# Design review of a nanobody against a Sphingobacterium carboxypeptidase regulatory-like domain protein

The nanobody covers a patch of beta strands and an adjoining loop on its target, a carboxypeptidase regulatory-like domain-containing protein from Sphingobacterium. The strands present valines among positively charged lysines and an arginine, while the loop offers asparagines and threonines. All structures and binding effects described here are computed predictions, not experimental measurements.

Target sequence: MKKLVTLITFCLMYLFSFAQGNVEVKGKVTDENGQAIAKAEVVINNTTHTLTTNEKGEFSINLPEGKYVIKVSKLAYGTKRVVLEVVSDTQVDVSLEKIKRSKTSRA

Starting nanobody sequence: QVQLVETGGGLVQPGGSLRLSCTASGFTFSKKDMTWYRQAPGKQRELVAVIDPDGTYTNYTDSVRGRFTISRDNTKNMVYLQMNSLKPEDTAVYYCNVFNSYSWGQGTQVTVSS

Computed backbone of the complex, before any changes:
């Protein structure tokens, strides 16, 4: 039973490879206290698209199956990079921390 | 335009080591994340490793973690991949790239065979 469902899912993902936007990757970006971070920049390796998170800290994109690095950043926060293997619809949660160096970097 | 030139591949026995080099041009190298990929015969190109602009953040796919080390030299616009404890499944053409580019070099062949 589970092997049949896995096979069907694999076939659907294969069809999406030919139809653009193969697998939905959803993410949520929060701060170290779990609060959503809106308008965070999300960049995925080997793509030309840049995403931003909504007011709930969420983003979504369709990607072919594969292994990716997702880079998430926001002004006054550090940048977070996540290595992700995309096989089926995927959820990724990212927590950004405030910049660790001194409170200000003036030049 | 982005140009990538990979070198350092070769034939090596299981358990051996190789160091790959990548010379990059056509962008502000010191401001960009760099990545290594590999493509085995009949397989899709897969991510291997990533390094941030100043070299303080690195990460790897699970299949190579602990065996491979990515590094960079921003004065020479070069990225490296030190590959230790090589296994037959590491056999592939290896490519470097800048994080968000679709331009590819020719790659460098790594063959691990007893």
């Amino acid at each position: 039973m589970k092997k049949l469902v896995t096979l069907i899912t694999f076939c659907l993902m294969y069809l999406f490879s030919f139809a653009q936007g193969n697998v939905e990757v959803k993410g949520k970006v929060t701060d170290e206290n779990g609060q959503a971070i809106a308008k965070a920049e999300v960049v995925i390796n080997n793509t030309t698209h840049t995403l931003t998170t909504n007011e709930k800290g969420e983003f979504s994109i369709n990607l072919p199956e594969g292994k990716y690095v997702i880079k998430v950043s926001k002004l006054a926060y550090g940048t977070k990079r996540v290595v992700l293997e995309v096989v089926s619809d995927t959820q990724v949660d990212v927590s950004l921390e405030k910049i660790k160096r001194s409170k200000t970097s003036r030049a | 335009q982005v140009q990538l030139v990979e070198t350092g591949g070769g034939l090596v026995q299981p358990g051996g080591s190789l160091r790959l080099s990548c010379t990059a041009s056509g962008f502000t190298f010191s401001k960009k994340d760099m990545t290594w990929y590999r493509q085995a015969p009949g397989k899709q190109r897969e991510l291997v490793a990533v390094i941030d602009p100043d070299g303080t953040y690195t990460n790897y796919t699970d299949s190579v973690r602990g065996r491979f080390t990515i590094s960079r030299d921003n004065t020479k616009n070069m990225v490296y991949l030190q590959m230790n404890s090589l296994k037959p499944e590491d056999t592939a053409v290896y490519y470097c790239n800048v994080f968000n580019s679709y331009s590819w070099g020719q790659g460098t062949q790594v063959t691990v065979s007893s």

Numbering is sequential along each chain and follows no antibody scheme. Target residues are labelled as such, and all others belong to the binder.

In the starting model, Phe99 of CDR3 lies where the target's strands meet the loop, and Tyr102 rests on target Thr48. Asp33 of CDR1 pairs with target Lys71 and Arg81, while CDR2 covers target Val69, Arg81 and Val83. The framework also takes part: Tyr37 hydrogen-bonds to target Asn45, Glu46 forms a salt bridge with target Lys67, and Leu47 lies across the strands. Each mutant is built on and compared with the reference, meaning the best design so far.

Mutant 1. Computed for Tyr57Phe/Phe99Tyr/Asn100Gly: much weaker binding to the target. In the reference, Tyr57 of CDR2 lies against target Arg81 and hydrogen-bonds to its backbone, Phe99 nestles among target Val43, Ile44, Asn45, Val69 and Lys71, and Asn100 grazes the target loop. The mutant has no reliable bound structure. Losing a hydroxyl at 57, adding one in the largely nonpolar site at 99 or loosening CDR3 with glycine could each be responsible.

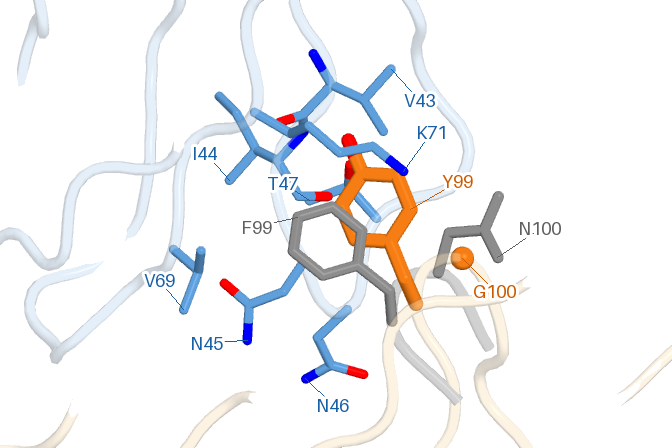
Phe99Tyr/Asn100Gly laid onto the reference pose, with old side chains gray, new ones orange, and target Val43 to Thr47, Val69 and Lys71 blue. Dashes in these pictures mark polar contacts in a single prediction; the text goes by what most predictions agree on, which may be fewer bonds.

Mutant 2. Relative to the reference, Asp52Tyr is predicted to weaken the association greatly. Asp52 of CDR2 only brushes target Arg81, yet with tyrosine there the binder cannot be placed with confidence. A small acidic side chain probably suits the space beside the arginine, where a large neutral ring gives up the attraction and may crowd its neighbors.

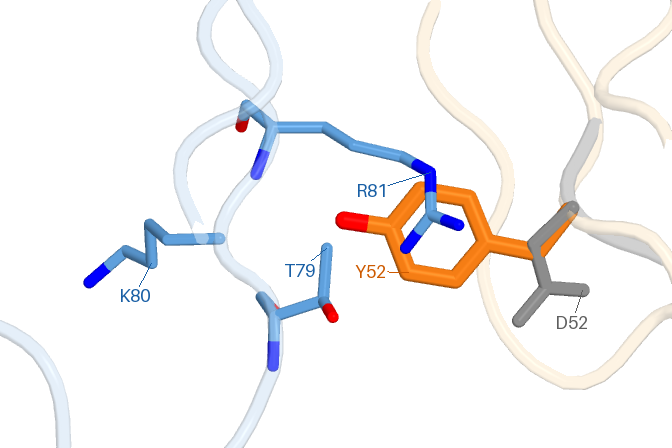
Asp52Tyr laid onto the reference pose, beside target Thr79, Lys80 and Arg81.

Mutant 3. Under Val50Tyr/Tyr57Leu/Phe99Gln, the predicted affinity moves sharply downward. Val50 of CDR2 meets target Val69 in the reference, a pairing of small hydrophobic groups that may leave no room for tyrosine. The other two substitutions remove the aromatic rings that lie on target Arg81 and beside target Val43. No dependable complex emerges, and the three effects cannot be separated.

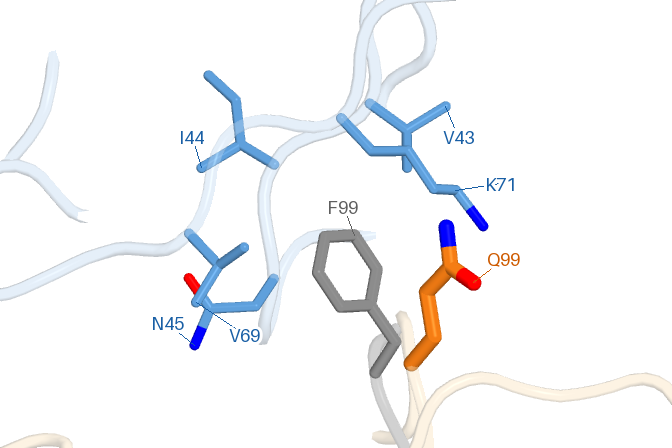
Phe99Gln overlaid on the reference pose, among target Val43, Ile44, Asn45, Val69 and Lys71.

Mutant 4. My read on the prediction for Asp33Tyr: probably a large loss in affinity. Asp33 forms salt bridges with both target Lys71 and Arg81, and the mutant finds no convincing binding position. Tyrosine is bulkier and uncharged, so this single substitution suggests that the site needs a compact carboxylate between its two positive groups.

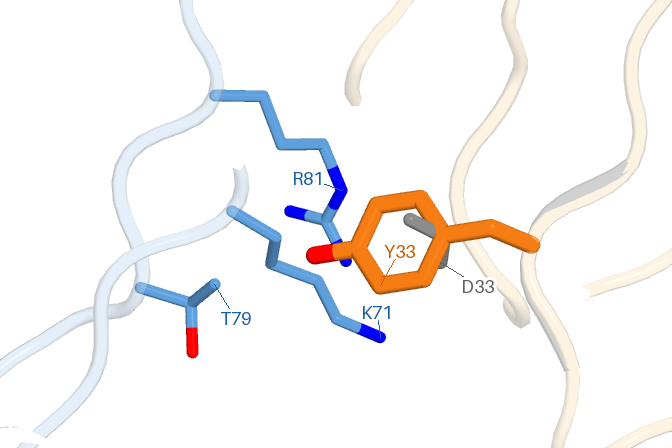
Asp33Tyr overlaid on the reference pose, with target Lys71, Thr79 and Arg81.

Mutant 5. Against the reference, Thr58Arg is predicted to make the nanobody a better binder. Neither threonine nor arginine at this CDR2 position keeps a contact with the target. Elsewhere, Leu47 loses its contact with target Val83, and Asn100 now hydrogen-bonds to the backbone of target Thr47. The contacts do not clearly explain the gain, which may be indirect. Arg58 is carried forward in the new reference.

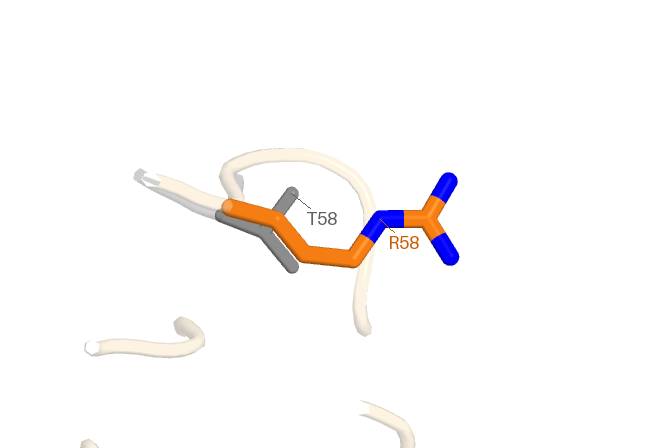
Thr58Arg, with no target residue near enough to be drawn.

Mutant 6. As far as predicted binding goes, Phe99Gly/Asn100Asp is highly detrimental. Besides its ring contacts, Phe99 makes a backbone-to-backbone hydrogen bond with target Asn46, next to the bond from Asn100 to target Thr47. Glycine removes the ring and may leave this stretch too flexible, while aspartate loses the amide's hydrogen-bond donor. Either could explain why the mutant has no well-defined bound position.

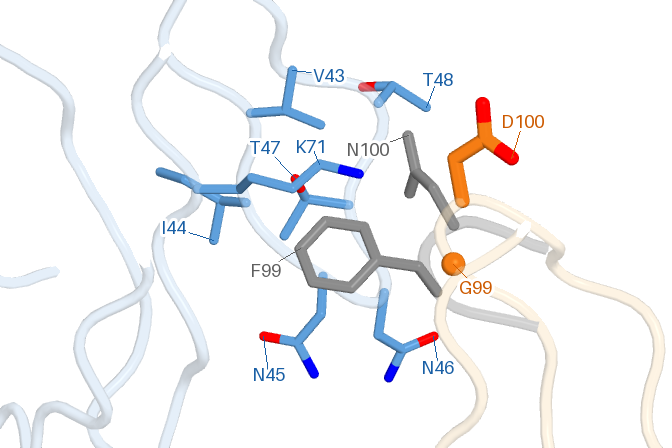
Phe99Gly/Asn100Asp laid onto the reference pose, with target Val43 to Thr48 and Lys71.

Mutant 7. Computed for Asp33Asn/Thr56Ile/Asn100Tyr: far weaker binding. Asparagine keeps the shape of Asp33 but lacks the charge for its salt bridges, and tyrosine is unlikely to reproduce the short reach of Asn100 to target Thr47. Thr56 of CDR2 has no lasting contact to lose. The new contacts cannot be modelled reliably, so the missing charge is a plausible cause but not an isolated one.

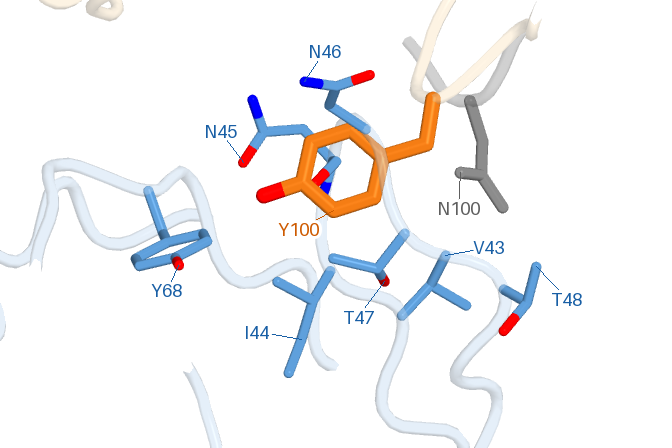
Asn100Tyr laid onto the reference pose, with target Val43 to Thr48 and Tyr68.

Mutant 8. Relative to the reference, Asp33Gly/Asn100Ser greatly weakens the modelled association. Glycine offers nothing to target Lys71 and Arg81, serine may fall short of the backbone of target Thr47, and no trustworthy complex results. Both new residues are smaller than the old ones, which makes lost polar interactions a likelier explanation than crowding.

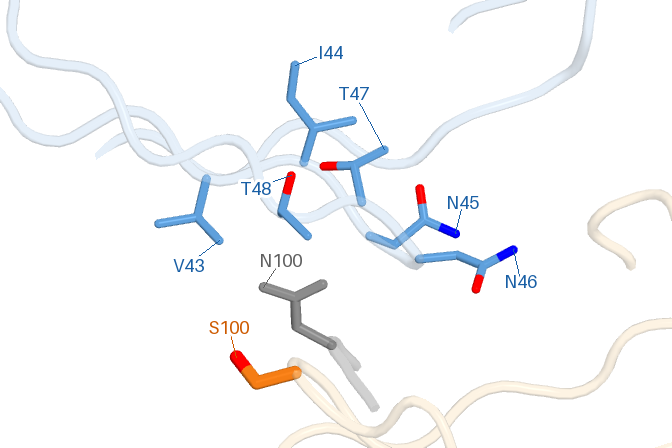
Asn100Ser overlaid on the reference pose, beside target Val43 to Thr48.

Mutant 9. Under Asn100Asp/Tyr102Lys, the computed affinity moves far downward. In the reference, these two CDR3 residues hold neighboring points on the loop, target Thr47 and Thr48. The mutant's placement is uncertain. The threonines offer no countercharge to either new side chain, so trading an amide and a ring for two charges may cost both contacts with little in return.

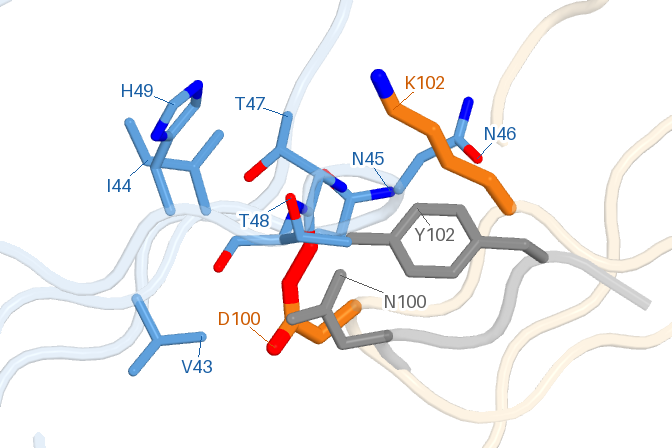
Asn100Asp/Tyr102Lys, with target Val43 to His49.

Mutant 10. My read on the model of Tyr57Arg/Ser101Ile/Tyr102Arg: probably a loss in affinity, though a milder one than the earlier losses. Arg57 gives up the tyrosine's packing and hydrogen bond with target Arg81, perhaps through charge repulsion, and only skims target Gly78 and Thr79. Arg102 does not keep the contact with target Thr48. Ile101, however, lies against target Asn46 and makes a backbone hydrogen bond to it, where serine hardly touched, and this may soften the loss. Tyr37 and Trp104 lose their packing against target Asn46, while Glu46, Leu47 and Val50 gain packing against target Lys67, Val83 and Arg81, respectively. None of the three substitutions is kept.

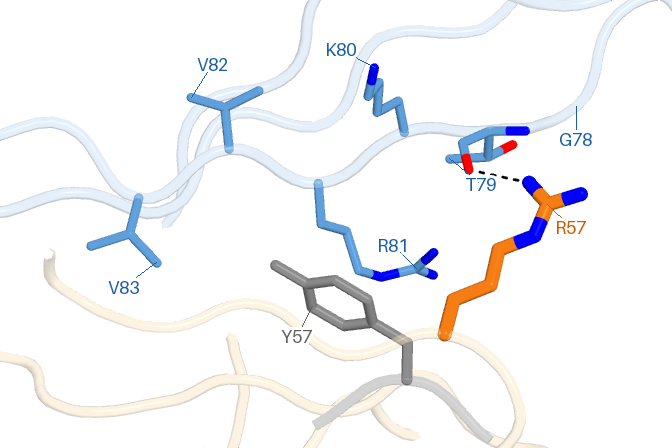
Tyr57Arg, alongside target Gly78 to Val83.

Mutant 11. Against the reference, Thr56Ser/Tyr102Gly is predicted to leave a much poorer binder. Thr56 does not engage the target and its replacement is conservative, whereas glycine removes the ring resting on target Thr48. Position 102 is therefore the likelier cause, although there is no reliable bound structure to inspect.

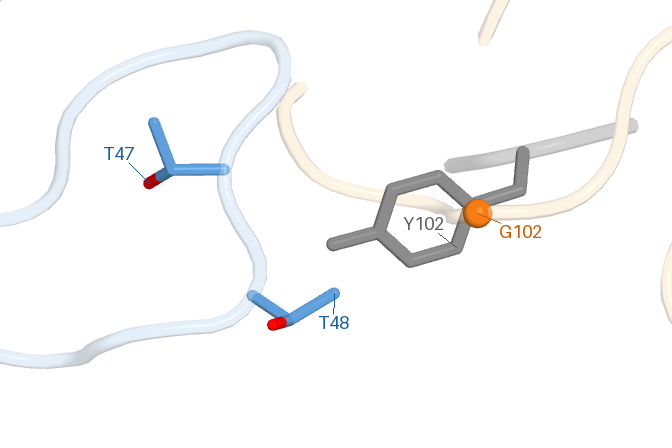
Tyr102Gly, near target Thr47 and Thr48.

Mutant 12. As far as binding the target goes, Pro53Met is predicted to be strongly detrimental. Pro53 makes only glancing contact with target Arg81, too little to explain why the mutant cannot be positioned with confidence. Proline restricts the backbone, so it may hold the CDR2 turn in a shape that presents Asp52 and Tyr57 to the target.

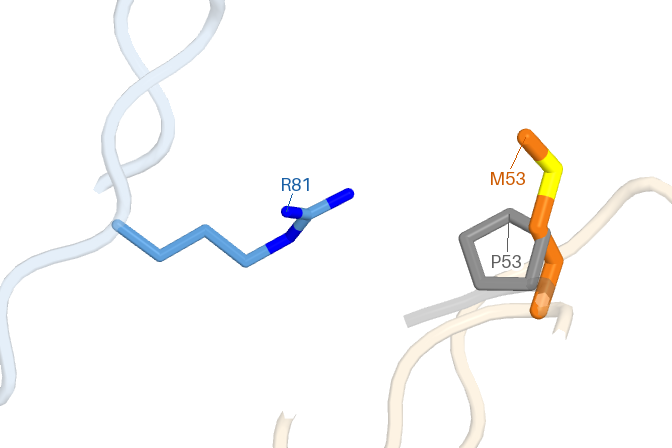
Pro53Met, near target Arg81.

Mutant 13. Computed for Phe99Trp/Tyr102Lys: much weaker binding. Tryptophan keeps position 99 aromatic but may be too large for the site that phenylalanine occupies between target Val43, Val69 and Lys71. Lysine again removes the ring on target Thr48. The complex is poorly defined, and with both changes present, tryptophan cannot be judged alone.

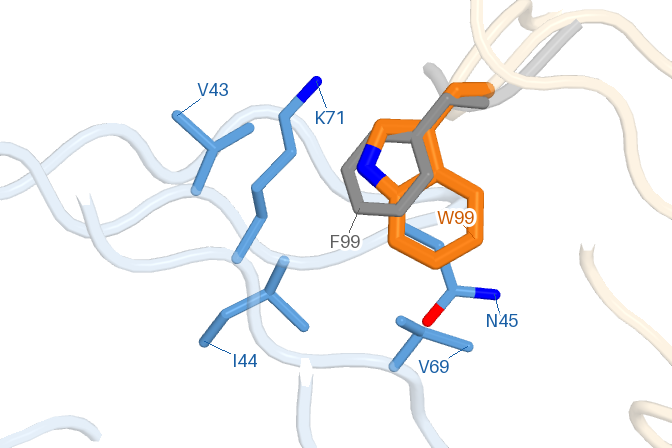
Phe99Trp laid onto the reference pose, among target Val43, Ile44, Asn45, Val69 and Lys71.

Mutant 14. Relative to the reference, Tyr102Asp is expected to weaken the association severely. This substitution isolates position 102, and it alone is enough to leave the binder without a credible pose. A short, strongly hydrated carboxylate is probably a poor replacement for the broad ring that covers target Thr48.

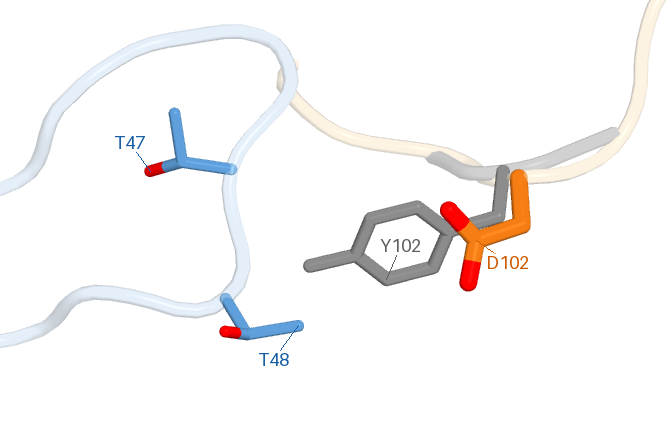
Tyr102Asp overlaid on the reference pose, with target Thr47 and Thr48.

Mutant 15. Under Tyr102Asn, the predicted affinity moves steeply downward. Asparagine is about the size of aspartate but neutral, and it too yields no dependable complex. Negative charge is thus unlikely to be the whole problem at 102. This reference appears to rely on the tyrosine's contact with target Thr48.

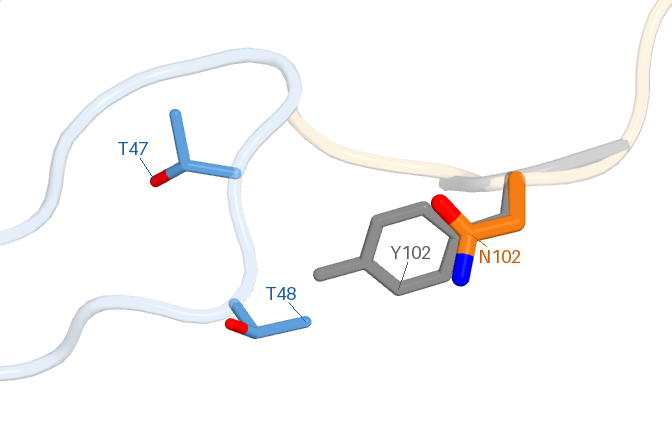
Tyr102Asn overlaid on the reference pose, with target Thr47 and Thr48.

Mutant 16. My read on the prediction for Asn59Gly/Ser101Arg: probably a gain in affinity. Where Ser101 scarcely reaches target Asn46, arginine lies along it and forms a hydrogen bond, as suits a long side chain with a polar tip. In CDR2, Gly59 gives up most of the asparagine's contact with target Val83, while Asp52 settles against target Arg81. Framework Glu46 also adds packing with target Lys67. The firmer hold on the loop is a plausible cause, but neither substitution is tested alone. Both pass into the new reference.

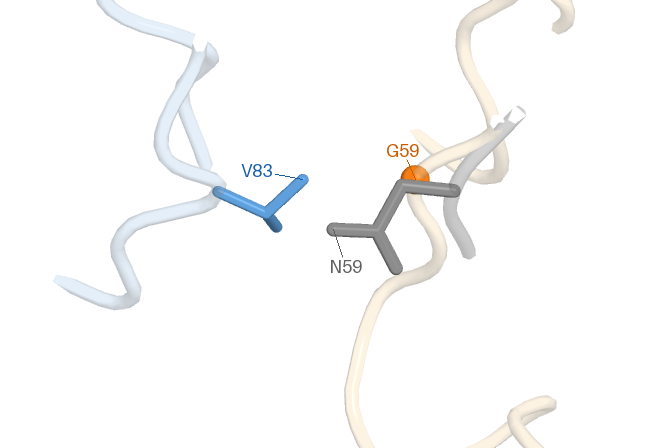
Asn59Gly, beside target Val83.

Mutant 17. Against the reference, Asp54Ser/Arg101Lys/Tyr102Gly is predicted to give a better binder. Lys101 lacks the arginine's hydrogen bond but stretches across target Asn46, Thr47 and Thr48. Position 54 in CDR2 has no stable contact before or after. Unlike in mutant 11, Tyr102 has already lost its steady contact with the target in this reference, and Lys101 now covers target Thr48, which may be why glycine is tolerated here. The gain cannot be assigned to one substitution, and all three are carried forward.

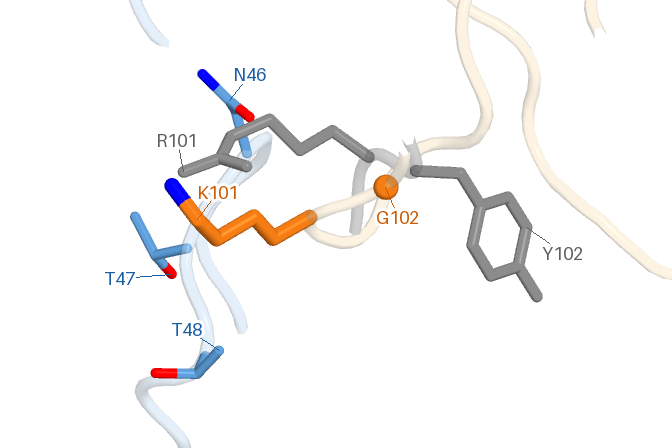
Arg101Lys/Tyr102Gly, with target Asn46, Thr47 and Thr48.

Mutant 18. As far as computed binding goes, Asp52Tyr/Pro53Tyr is highly detrimental. In this reference, Asp52 sits against target Arg81 and Pro53 lightly touches it. With two tyrosines there, no reliable bound arrangement is found. The result agrees with mutants 2 and 12 and suggests that this turn still needs its small acid and its rigid proline. The reference stands.

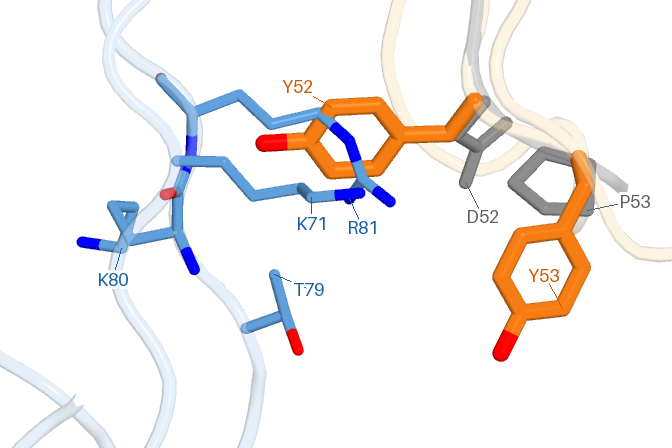
Asp52Tyr/Pro53Tyr laid onto the reference pose, with target Lys71, Thr79, Lys80 and Arg81.

The best design overall is mutant 17, which differs from the start by Asp54Ser/Thr58Arg/Asn59Gly/Ser101Lys/Tyr102Gly. It is predicted to bind far better than the starting nanobody, and its interface is modelled with confidence.

Final nanobody sequence: QVQLVETGGGLVQPGGSLRLSCTASGFTFSKKDMTWYRQAPGKQRELVAVIDPSGTYRGYTDSVRGRFTISRDNTKNMVYLQMNSLKPEDTAVYYCNVFNKGSWGQGTQVTVSS

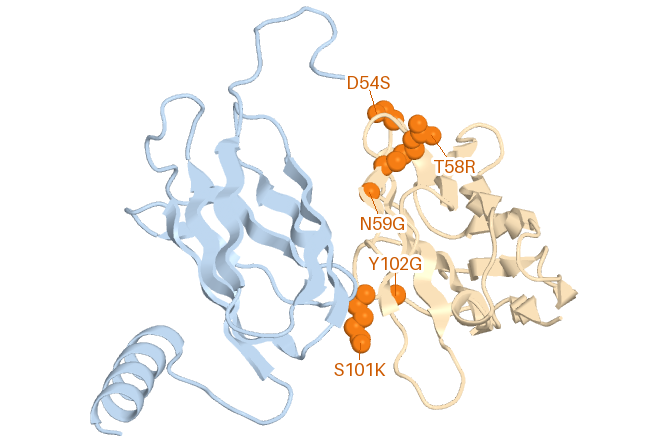
The whole final complex, with the target pale blue, the binder pale orange, and side chains that differ from the start as orange spheres.

On the target's strands, the predictions favor acidic and aromatic partners for the positive charges. Asp33 bridges target Lys71 and Arg81, while Asp52 and Tyr57 flank that arginine, perhaps positioned by Pro53. Leu47 and Val50 provide aliphatic packing around target Val69, and Phe99 joins strands to loop through its ring and its backbone hydrogen bond. Every mutant that alters Phe99 or Asn100 is predicted to bind much more weakly, although neither position is changed alone.

The framework contacts are untested by substitution. Tyr37 hydrogen-bonds to target Asn45 and joins Trp104 against target Asn46, while Glu46, Thr61 and Ser63 surround target Lys67. Arg38 places a like charge near that lysine, a possible liability.

On the target's loop, the predictions favor a substantial CDR3 side chain, either tyrosine at 102 or a long arginine or lysine at 101. They also favor arginine at 58, for no clear structural reason. They argue against neutralizing Asp33, placing bulky residues at 52 or 53, replacing Tyr57, Phe99 or Asn100, and removing Tyr102 before another residue has a good hold on the loop.